# A helical minibinder for an archaeal mannose-6-phosphate isomerase

The starting design is a 91-residue minibinder that lays two helices against a patch of strands and loops on its target, an archaeal mannose-6-phosphate isomerase.

Target sequence: MIAKVNVEGEVRKLDKPWSPVDLAKVNNQVIRLARLEGEFHWHKHTDEDELFYVFKGEIVIQLRDQPNIRLKEGEMAVIPKNVEHCPKSIKTSYVLLFEPFVLKTKGD

Starting design: SNEEMKELKEELREIRRKIRKLFKRAAKLRKQVSKLEREIRDNPGMAERERRRKERRIRKLNRKLDVIVEKVVKLEEMEYEVKKKMRKLAQ

Folding the sequences together gives this model.
């Protein structure tokens, strides 16, 4: 049976920041939902690209050698593999992540 | 020159201080928003008037957070430009 996911409903269940939950698998990739608030740590994913899509709120993805990327509600960006980054969110925000299932949230 | 680098380092330090201060203020506002959100979520039988009052408070807090976001974005643009000047000067 094909299951439907209500992303708004999943947002209401999340209370722990920086702890993505799996919403749906697509081949060897997964869509994850994460609550973001404050500043994470600098990290990278050696072998994996990572898509950020802002479902609610607004985030900044900090980068080393280029301007930071500001993502408003409804915007997305792909952080390529091996690119060091540090997400932060001044107001509590919720992002969908599209990434390989094996990707480690805290980085490599 | 050494004097130019010293001035840029001081400018960078001041920009970072302002960002840190704003981030601390934002953290206090975020905590208030989170508390209100939990009260609504954790009490599904809450009276409609009470829920609406809490939702209005959340909207006011989020407007204050939006102002902080814009200030930080401008400061981060300044920070980037100062860092760029410092890199060029060090070459």
């Amino acid at each position: 049976m094909i299951a439907k996911v209500n992303v708004e409903g999943e947002v209401r269940k999340l209370d722990k920041p920086w702890s993505p939950v799996d919403l749906a698998k697509v081949n060897n990739q997964v869509i994850r939902l994460a609550r973001l608030e404050g500043e994470f740590h600098w990290h990278k994913h050696t072998d994996e690209d990572e898509l950020f899509y802002v479902f609610k709120g607004e985030i900044v993805i900090q980068l080393r050698d280029q301007p930071n990327i500001r993502l408003k509600e409804g915007e997305m960006a792909v952080i390529p593999k091996n690119v060091e980054h540090c997400p932060k969110s001044i107001k509590t925000s919720y992002v969908l992540l599209f990434e390989p299932f094996v990707l480690k949230t805290k980085g490599d | 020159s050494n004097e130019e680098m010293k001035e840029l380092k001081e400018e960078l330090r001041e920009i970072r201080r302002k960002i840190r201060k704003l981030f601390k203020r934002a953290a206090k506002l975020r905590k208030q928003v989170s508390k209100l959100e939990r009260e609504i979520r954790d009490n599904p039988g809450m009276a409609e008037r009470e829920r609406r009052r809490k939702e209005r408070r959340i909207r006011k807090l989020n407007r204050k957070l939006d102002v902080i976001v814009e200030k930080v974005v401008k400061l981060e643009e300044m920070e980037y430009e100062v860092k760029k000047k410092m890199r060029k000067l060090a070459q």

Both helices meet the target loop carrying I90 and K91: helix 1 with F23 and R30, and helix 2 with L65, D66, V69 and V72. Further along helix 2, E70 and V73 contact target R70, E76 pairs with target K88, and Y80 rests on target Q66 and P67.

Every structure and effect on binding here is a computed estimate, not a measurement.

## Around the target's I90 and K91

Problem: How would you characterise the binding outcome of L65I+E76N?

Solution: Predicted binding is greatly impaired. In the starting design, binder L65 lies against target K91 and binder E76 forms a salt bridge with target K88. The variant has no reliable pose, so its contacts are unknown, and neither replacement can be blamed alone. The starting design stays.

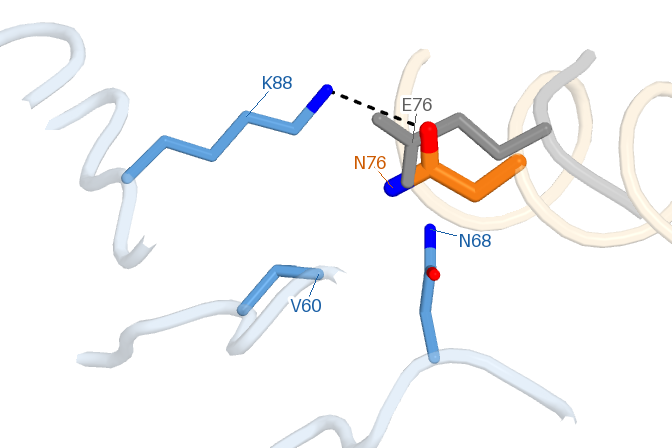
E76N near target V60, N68 and K88, with the old side chain gray, the new one orange and target residues blue. In every panel, a dashed line is a polar contact in that particular model; a bond that most other predictions lack is treated as absent in the text.

Problem: Does the binder attach better after F23V?

Solution: No, it is predicted to attach about as before. On helix 1, F23 covers target G38, E39 and I90. The smaller valine makes no lasting contact, and binder R30 stops packing against target I90. The ring apparently contributes little on balance. The replacement is not kept.

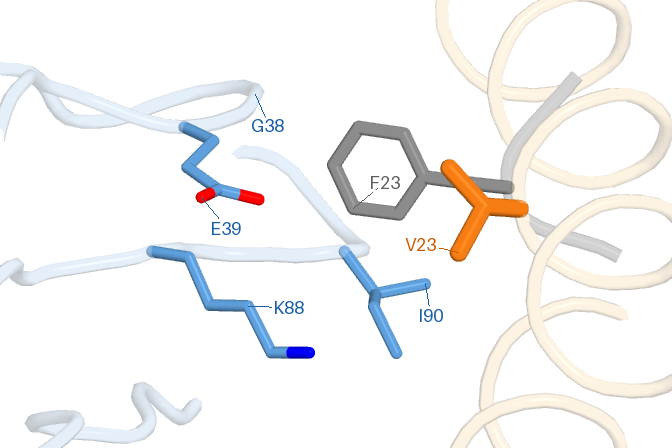
F23V beside target G38, E39, K88 and I90.

Problem: Which way does affinity move with D66E?

Solution: Downward, in the prediction. Either acid at this helix 2 position forms a salt bridge with target K91, but the longer glutamate also approaches target E58. Repulsion between the negative charges may outweigh its added packing against the lysine. Binder D66 stays.

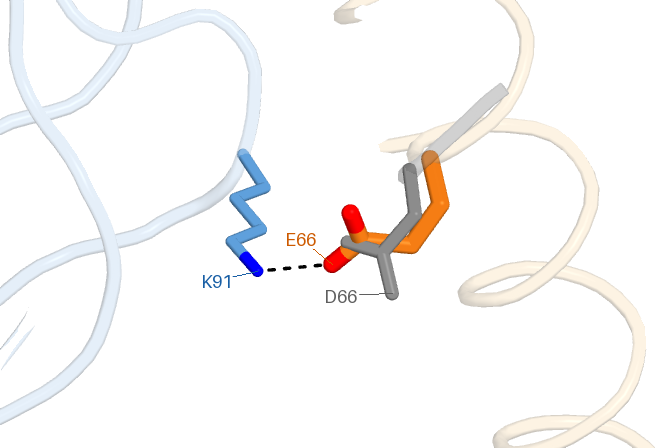
D66E next to target K91.

Problem: Is L65M+V69I likely to gain or lose affinity?

Solution: It is expected to gain. Binder L65 touches only target K91, whereas methionine also reaches I90. Binder V69 touches only target I90, whereas isoleucine adds E58 and K91. Binder A26 also settles against target I90, while binder R30 loses its packing there. Fuller nonpolar cover of the loop plausibly helps, though the credit cannot be divided. This becomes the best design so far.

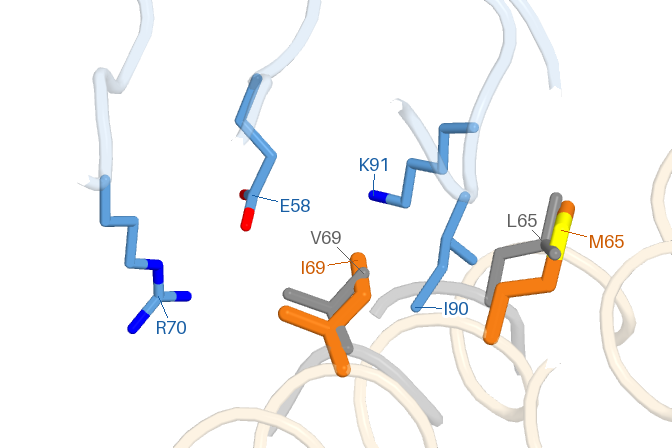
L65M+V69I among target E58, R70, I90 and K91.

## The target's strands and flanking loops

Problem: What is the binding outcome of Y80I?

Solution: Modelled binding is much weaker. Y80, toward the end of helix 2, lies on target Q66 and P67. Isoleucine finds no stable contact, and binder A26 leaves target I90. Aromatic rings stack well on proline, which may be why a branched side chain substitutes poorly. The tyrosine stays.

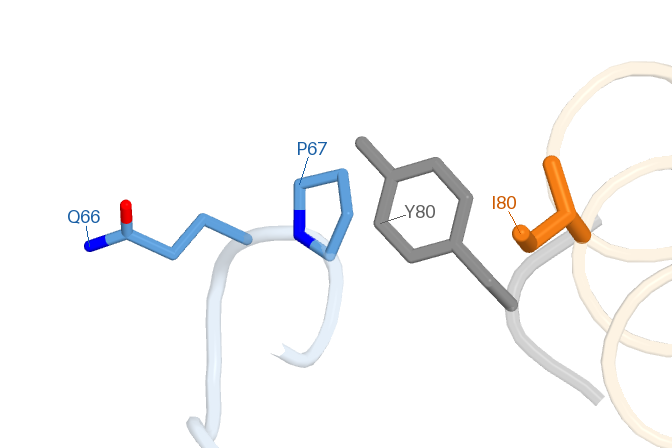
Y80I by target Q66 and P67.

Problem: Can you say whether V73I makes the binder attach better?

Solution: No, computed attachment is about the same. Both valine and isoleucine at this helix 2 position lean on target R70, in a strand. The extra carbon finds no new partner, and the replacement is left behind.

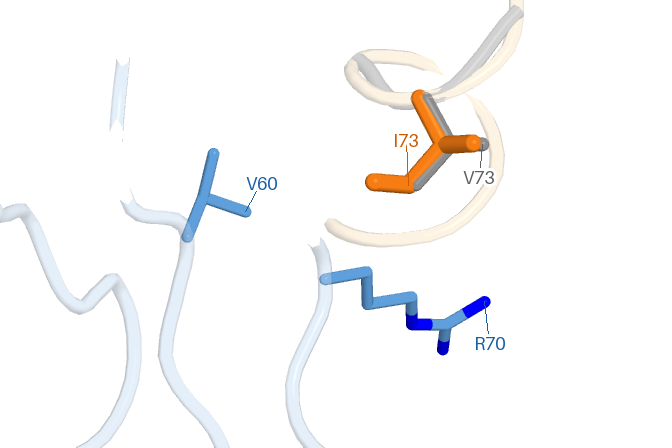
V73I with target V60 and R70.

Problem: In which direction does Y80S take affinity?

Solution: Predicted affinity falls. Serine only grazes target P67, giving up the ring's packing on Q66 and P67. Elsewhere, binder F23 gains contact with target S89, and binder E76 takes over from E70 in pairing with target R70. Losing the ring again seems costly, though the contacts do not clearly explain why serine suffers less than isoleucine. Binder Y80 is retained.

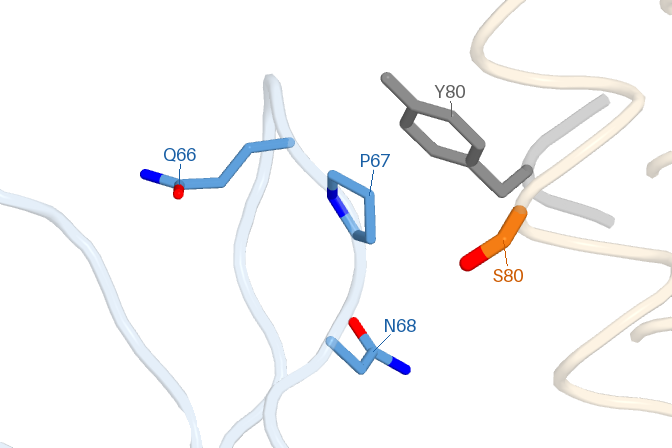
Y80S near target Q66, P67 and N68.

Problem: Should F23N gain or lose affinity?

Solution: Likely neither; predicted affinity holds. Asparagine merely brushes target I90, where phenylalanine also covers G38 and E39, and binder A26 loses its contact with target I90. As with valine, the ring's packing looks dispensable. The best design so far is unchanged.

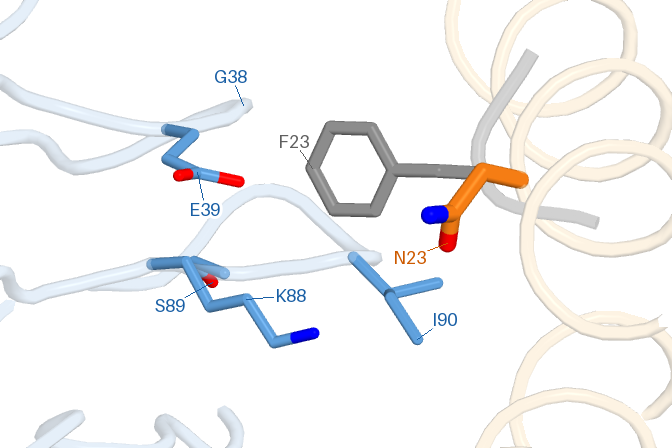
F23N alongside target G38, E39, K88, S89 and I90.

Problem: How would you describe binding after E76M?

Solution: Predicted binding improves. Binder E76 gives up its salt bridge with target K88, and methionine lies across target V60, Q62 and K88, with a backbone hydrogen bond to target N68. Binder I68 now touches target I90, binder E79 hydrogen-bonds to target Q62, and binder R87 pairs with target D65, although binder R41 loses its salt bridge with target D15. A flexible nonpolar chain seems to suit this strand surface. M76 joins M65 and I69 in the best design so far.

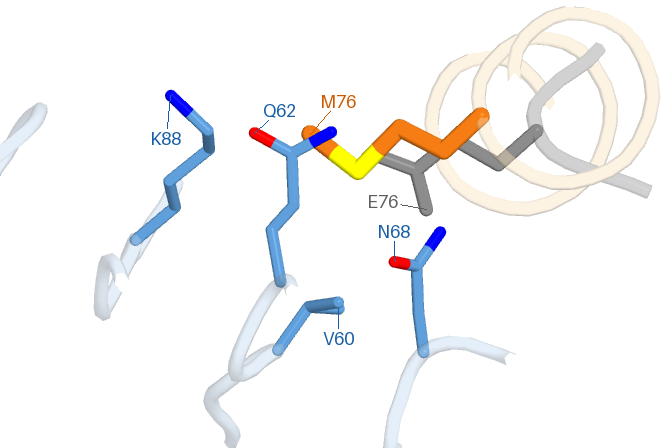
E76M with target V60, Q62, N68 and K88.

## Where both helices meet the target

Problem: Does D66E+I69Y give better attachment?

Solution: No, it is predicted to attach far less well. Beforehand, binder D66 pairs with target K91, and binder I69 fits against target E58, I90 and K91. Afterward, no dependable pose emerges. Tyrosine may be too bulky, but D66E is already unfavorable alone, so the ring's share is unknown. Neither is kept.

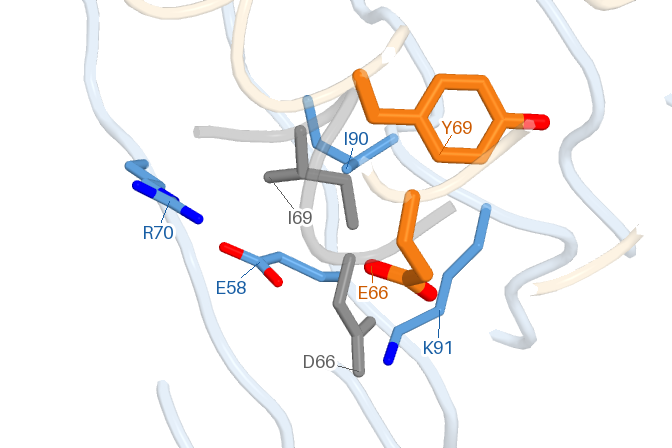
D66E+I69Y among target E58, R70, I90 and K91.

Problem: Where does affinity go with I69Q?

Solution: Computed affinity stays about where it is. Glutamine keeps isoleucine's packing on target E58 and I90 but loses K91, and binder E70 comes near the like-charged target E58. A moderately sized polar side chain thus seems acceptable here. Binder I69 remains.

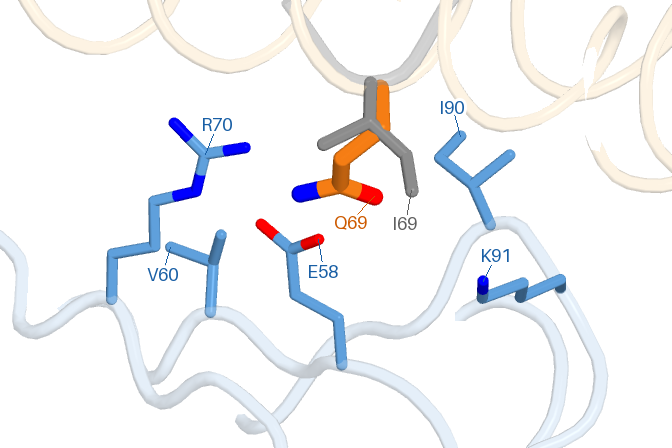
I69Q near target E58, V60, R70, I90 and K91.

Problem: Would you expect R30W to gain or lose affinity?

Solution: A large loss is predicted. R30, on helix 1, touches target E37 and K91 and hydrogen-bonds to the backbone of target I90. Tryptophan preserves all this and adds packing on target G38 and I90. Binder S34 gains a hydrogen bond to target R35, while binder M76 slips off target Q62. These contacts do not explain the drop; arginine's charge or flexibility may matter beside the acidic target E37. The arginine stays.

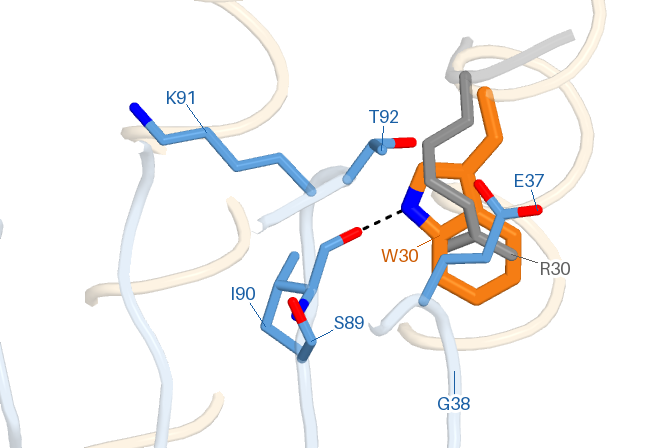
R30W beside target E37, G38, I90 and K91.

Problem: What does M65H do to binding?

Solution: It severely impairs predicted binding. Binder M65 rests on target I90 and K91, but with histidine the binder cannot be placed with confidence. A rigid, polar ring may fit poorly where leucine and methionine both offer an aliphatic surface. The methionine stays.

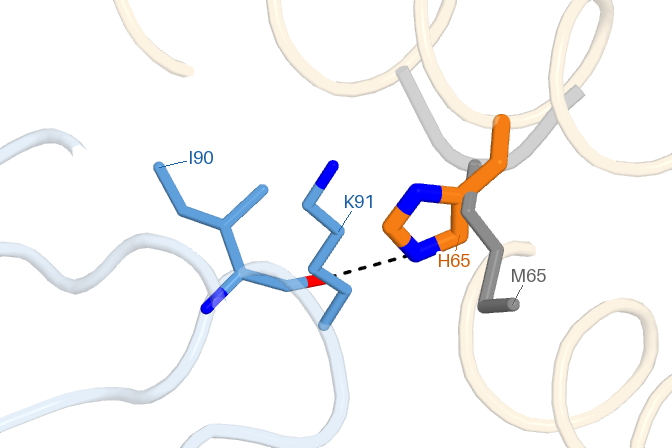
M65H next to target I90 and K91.

Problem: Is attachment any better with F23L+R30Y?

Solution: No, modelled attachment is far worse. Binder F23 currently covers target G38, E39, K88 and I90, and binder R30 bonds to the target's I90 backbone. The variant gives no trustworthy pose to compare. The earlier single replacements cast more suspicion on R30Y, but this pair does not isolate it. Both are dropped.

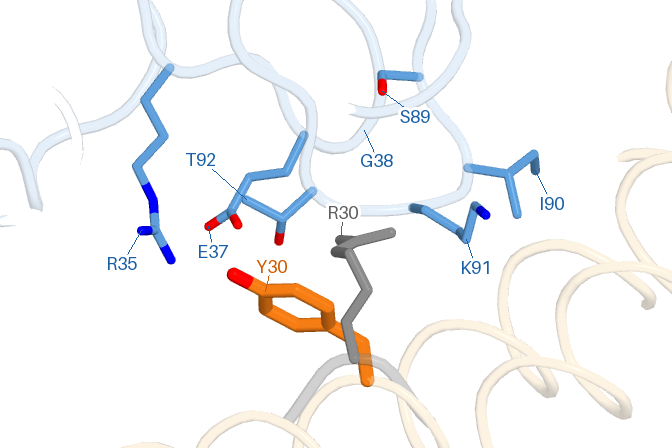
R30Y, laid onto the earlier design's pose, near target R35, E37, I90 and K91.

Problem: Which way does R30K+R87H shift affinity?

Solution: Sharply downward, by prediction. Binder R30 holds the target's I90 backbone, and R87, late in helix 2, forms a salt bridge with target D65. The variant's pose is too uncertain to read. Lysine lacks arginine's broad hydrogen-bonding group and histidine is mostly uncharged, so either could be responsible. Both arginines remain.

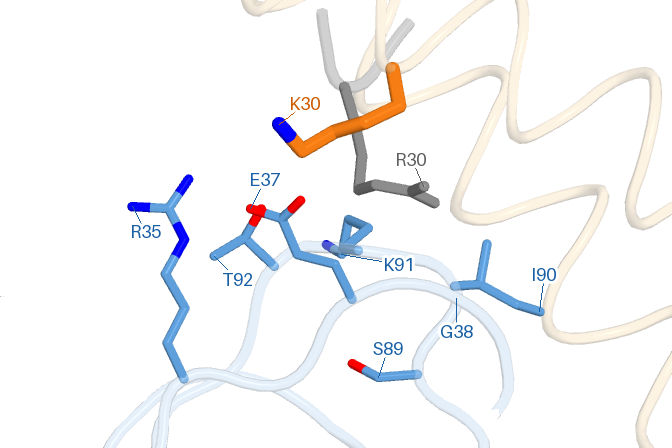
R30K with target R35, E37, I90 and K91.

## The edges of the interface

Problem: Is E77Q likely to raise or lower affinity?

Solution: It is predicted to lower it greatly. E77, on helix 2, only skims target N68, and glutamine has no persistent contact. Elsewhere, binder F23 loses target E39, and binder A26 and M65 lose target I90, while binder R30 gains packing on it. The local contact does not account for so large an effect, which may be indirect. The glutamate stays.

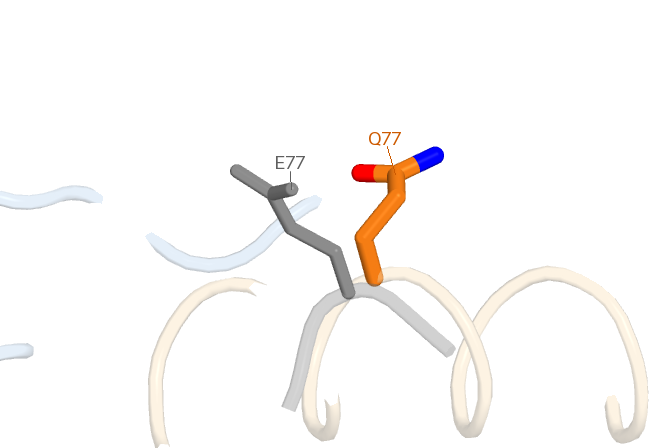
E77Q, with no target residue close enough to be drawn.

Problem: How would you characterise binding with F23D?

Solution: Predicted binding improves. Aspartate trades the ring's packing on target G38, E39, K88 and I90 for a salt bridge with K88, despite sitting near the negative E39. Binder R41 regains its salt bridge with target D15, while binder A26, M65 and I68 lose contact with target I90. Since the similarly sized but neutral asparagine brings no gain, charge is the likely benefit, although that earlier design still has binder E76. The replacement is kept.

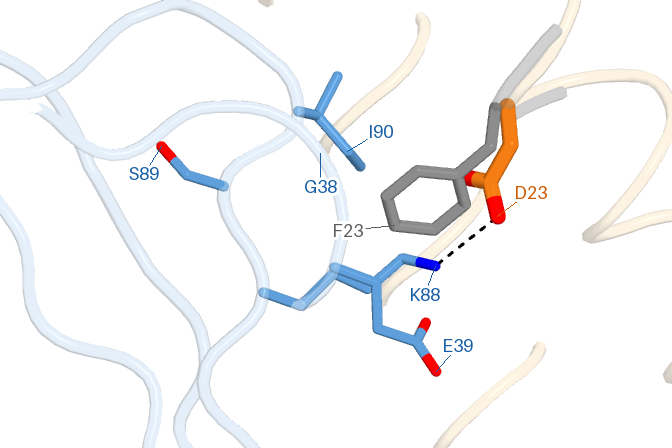
F23D beside target G38, E39, K88, S89 and I90.

## The whole interface

The best design overall carries F23D+L65M+V69I+E76M. It has a confidently modelled interface and is predicted to bind far better than the starting design.

Final design: SNEEMKELKEELREIRRKIRKLDKRAAKLRKQVSKLEREIRDNPGMAERERRRKERRIRKLNRKMDVIIEKVVKLMEMEYEVKKKMRKLAQ

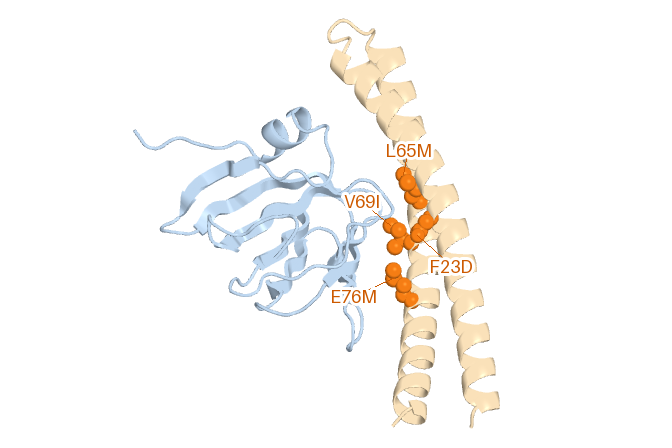
The final complex, with the target pale blue, the binder pale orange and side chains that differ from the start as orange spheres.

## What this target wants

The predictions favor moderately sized side chains around target I90 and K91, supplied by binder M65, I69 and V72. Glutamine is tolerated at 69, whereas histidine at 65 is strongly disfavored. The same loop is held by binder R30, through a hydrogen bond to its backbone, and by binder D66, through a salt bridge. Aspartate is preferred to glutamate at 66, even though it too ends up near target E58.

Along the rest of helix 2, the predictions favor methionine at 76, over target V60, Q62 and K88, and tyrosine at 80, on target Q66 and P67. Target R70 pairs with binder E70 and accepts either valine or isoleucine at binder position 73. On helix 1, position 23 needs no ring, and with M76 in place it does better as an aspartate paired with target K88.

The computed results argue against replacing binder R30, removing the ring at 80, neutralising E77, or combining L65I with E76N or D66E with I69Y. They also caution against adding bulk just to touch more of the target: tryptophan at 30 widens its contacts and still loses much of the predicted affinity.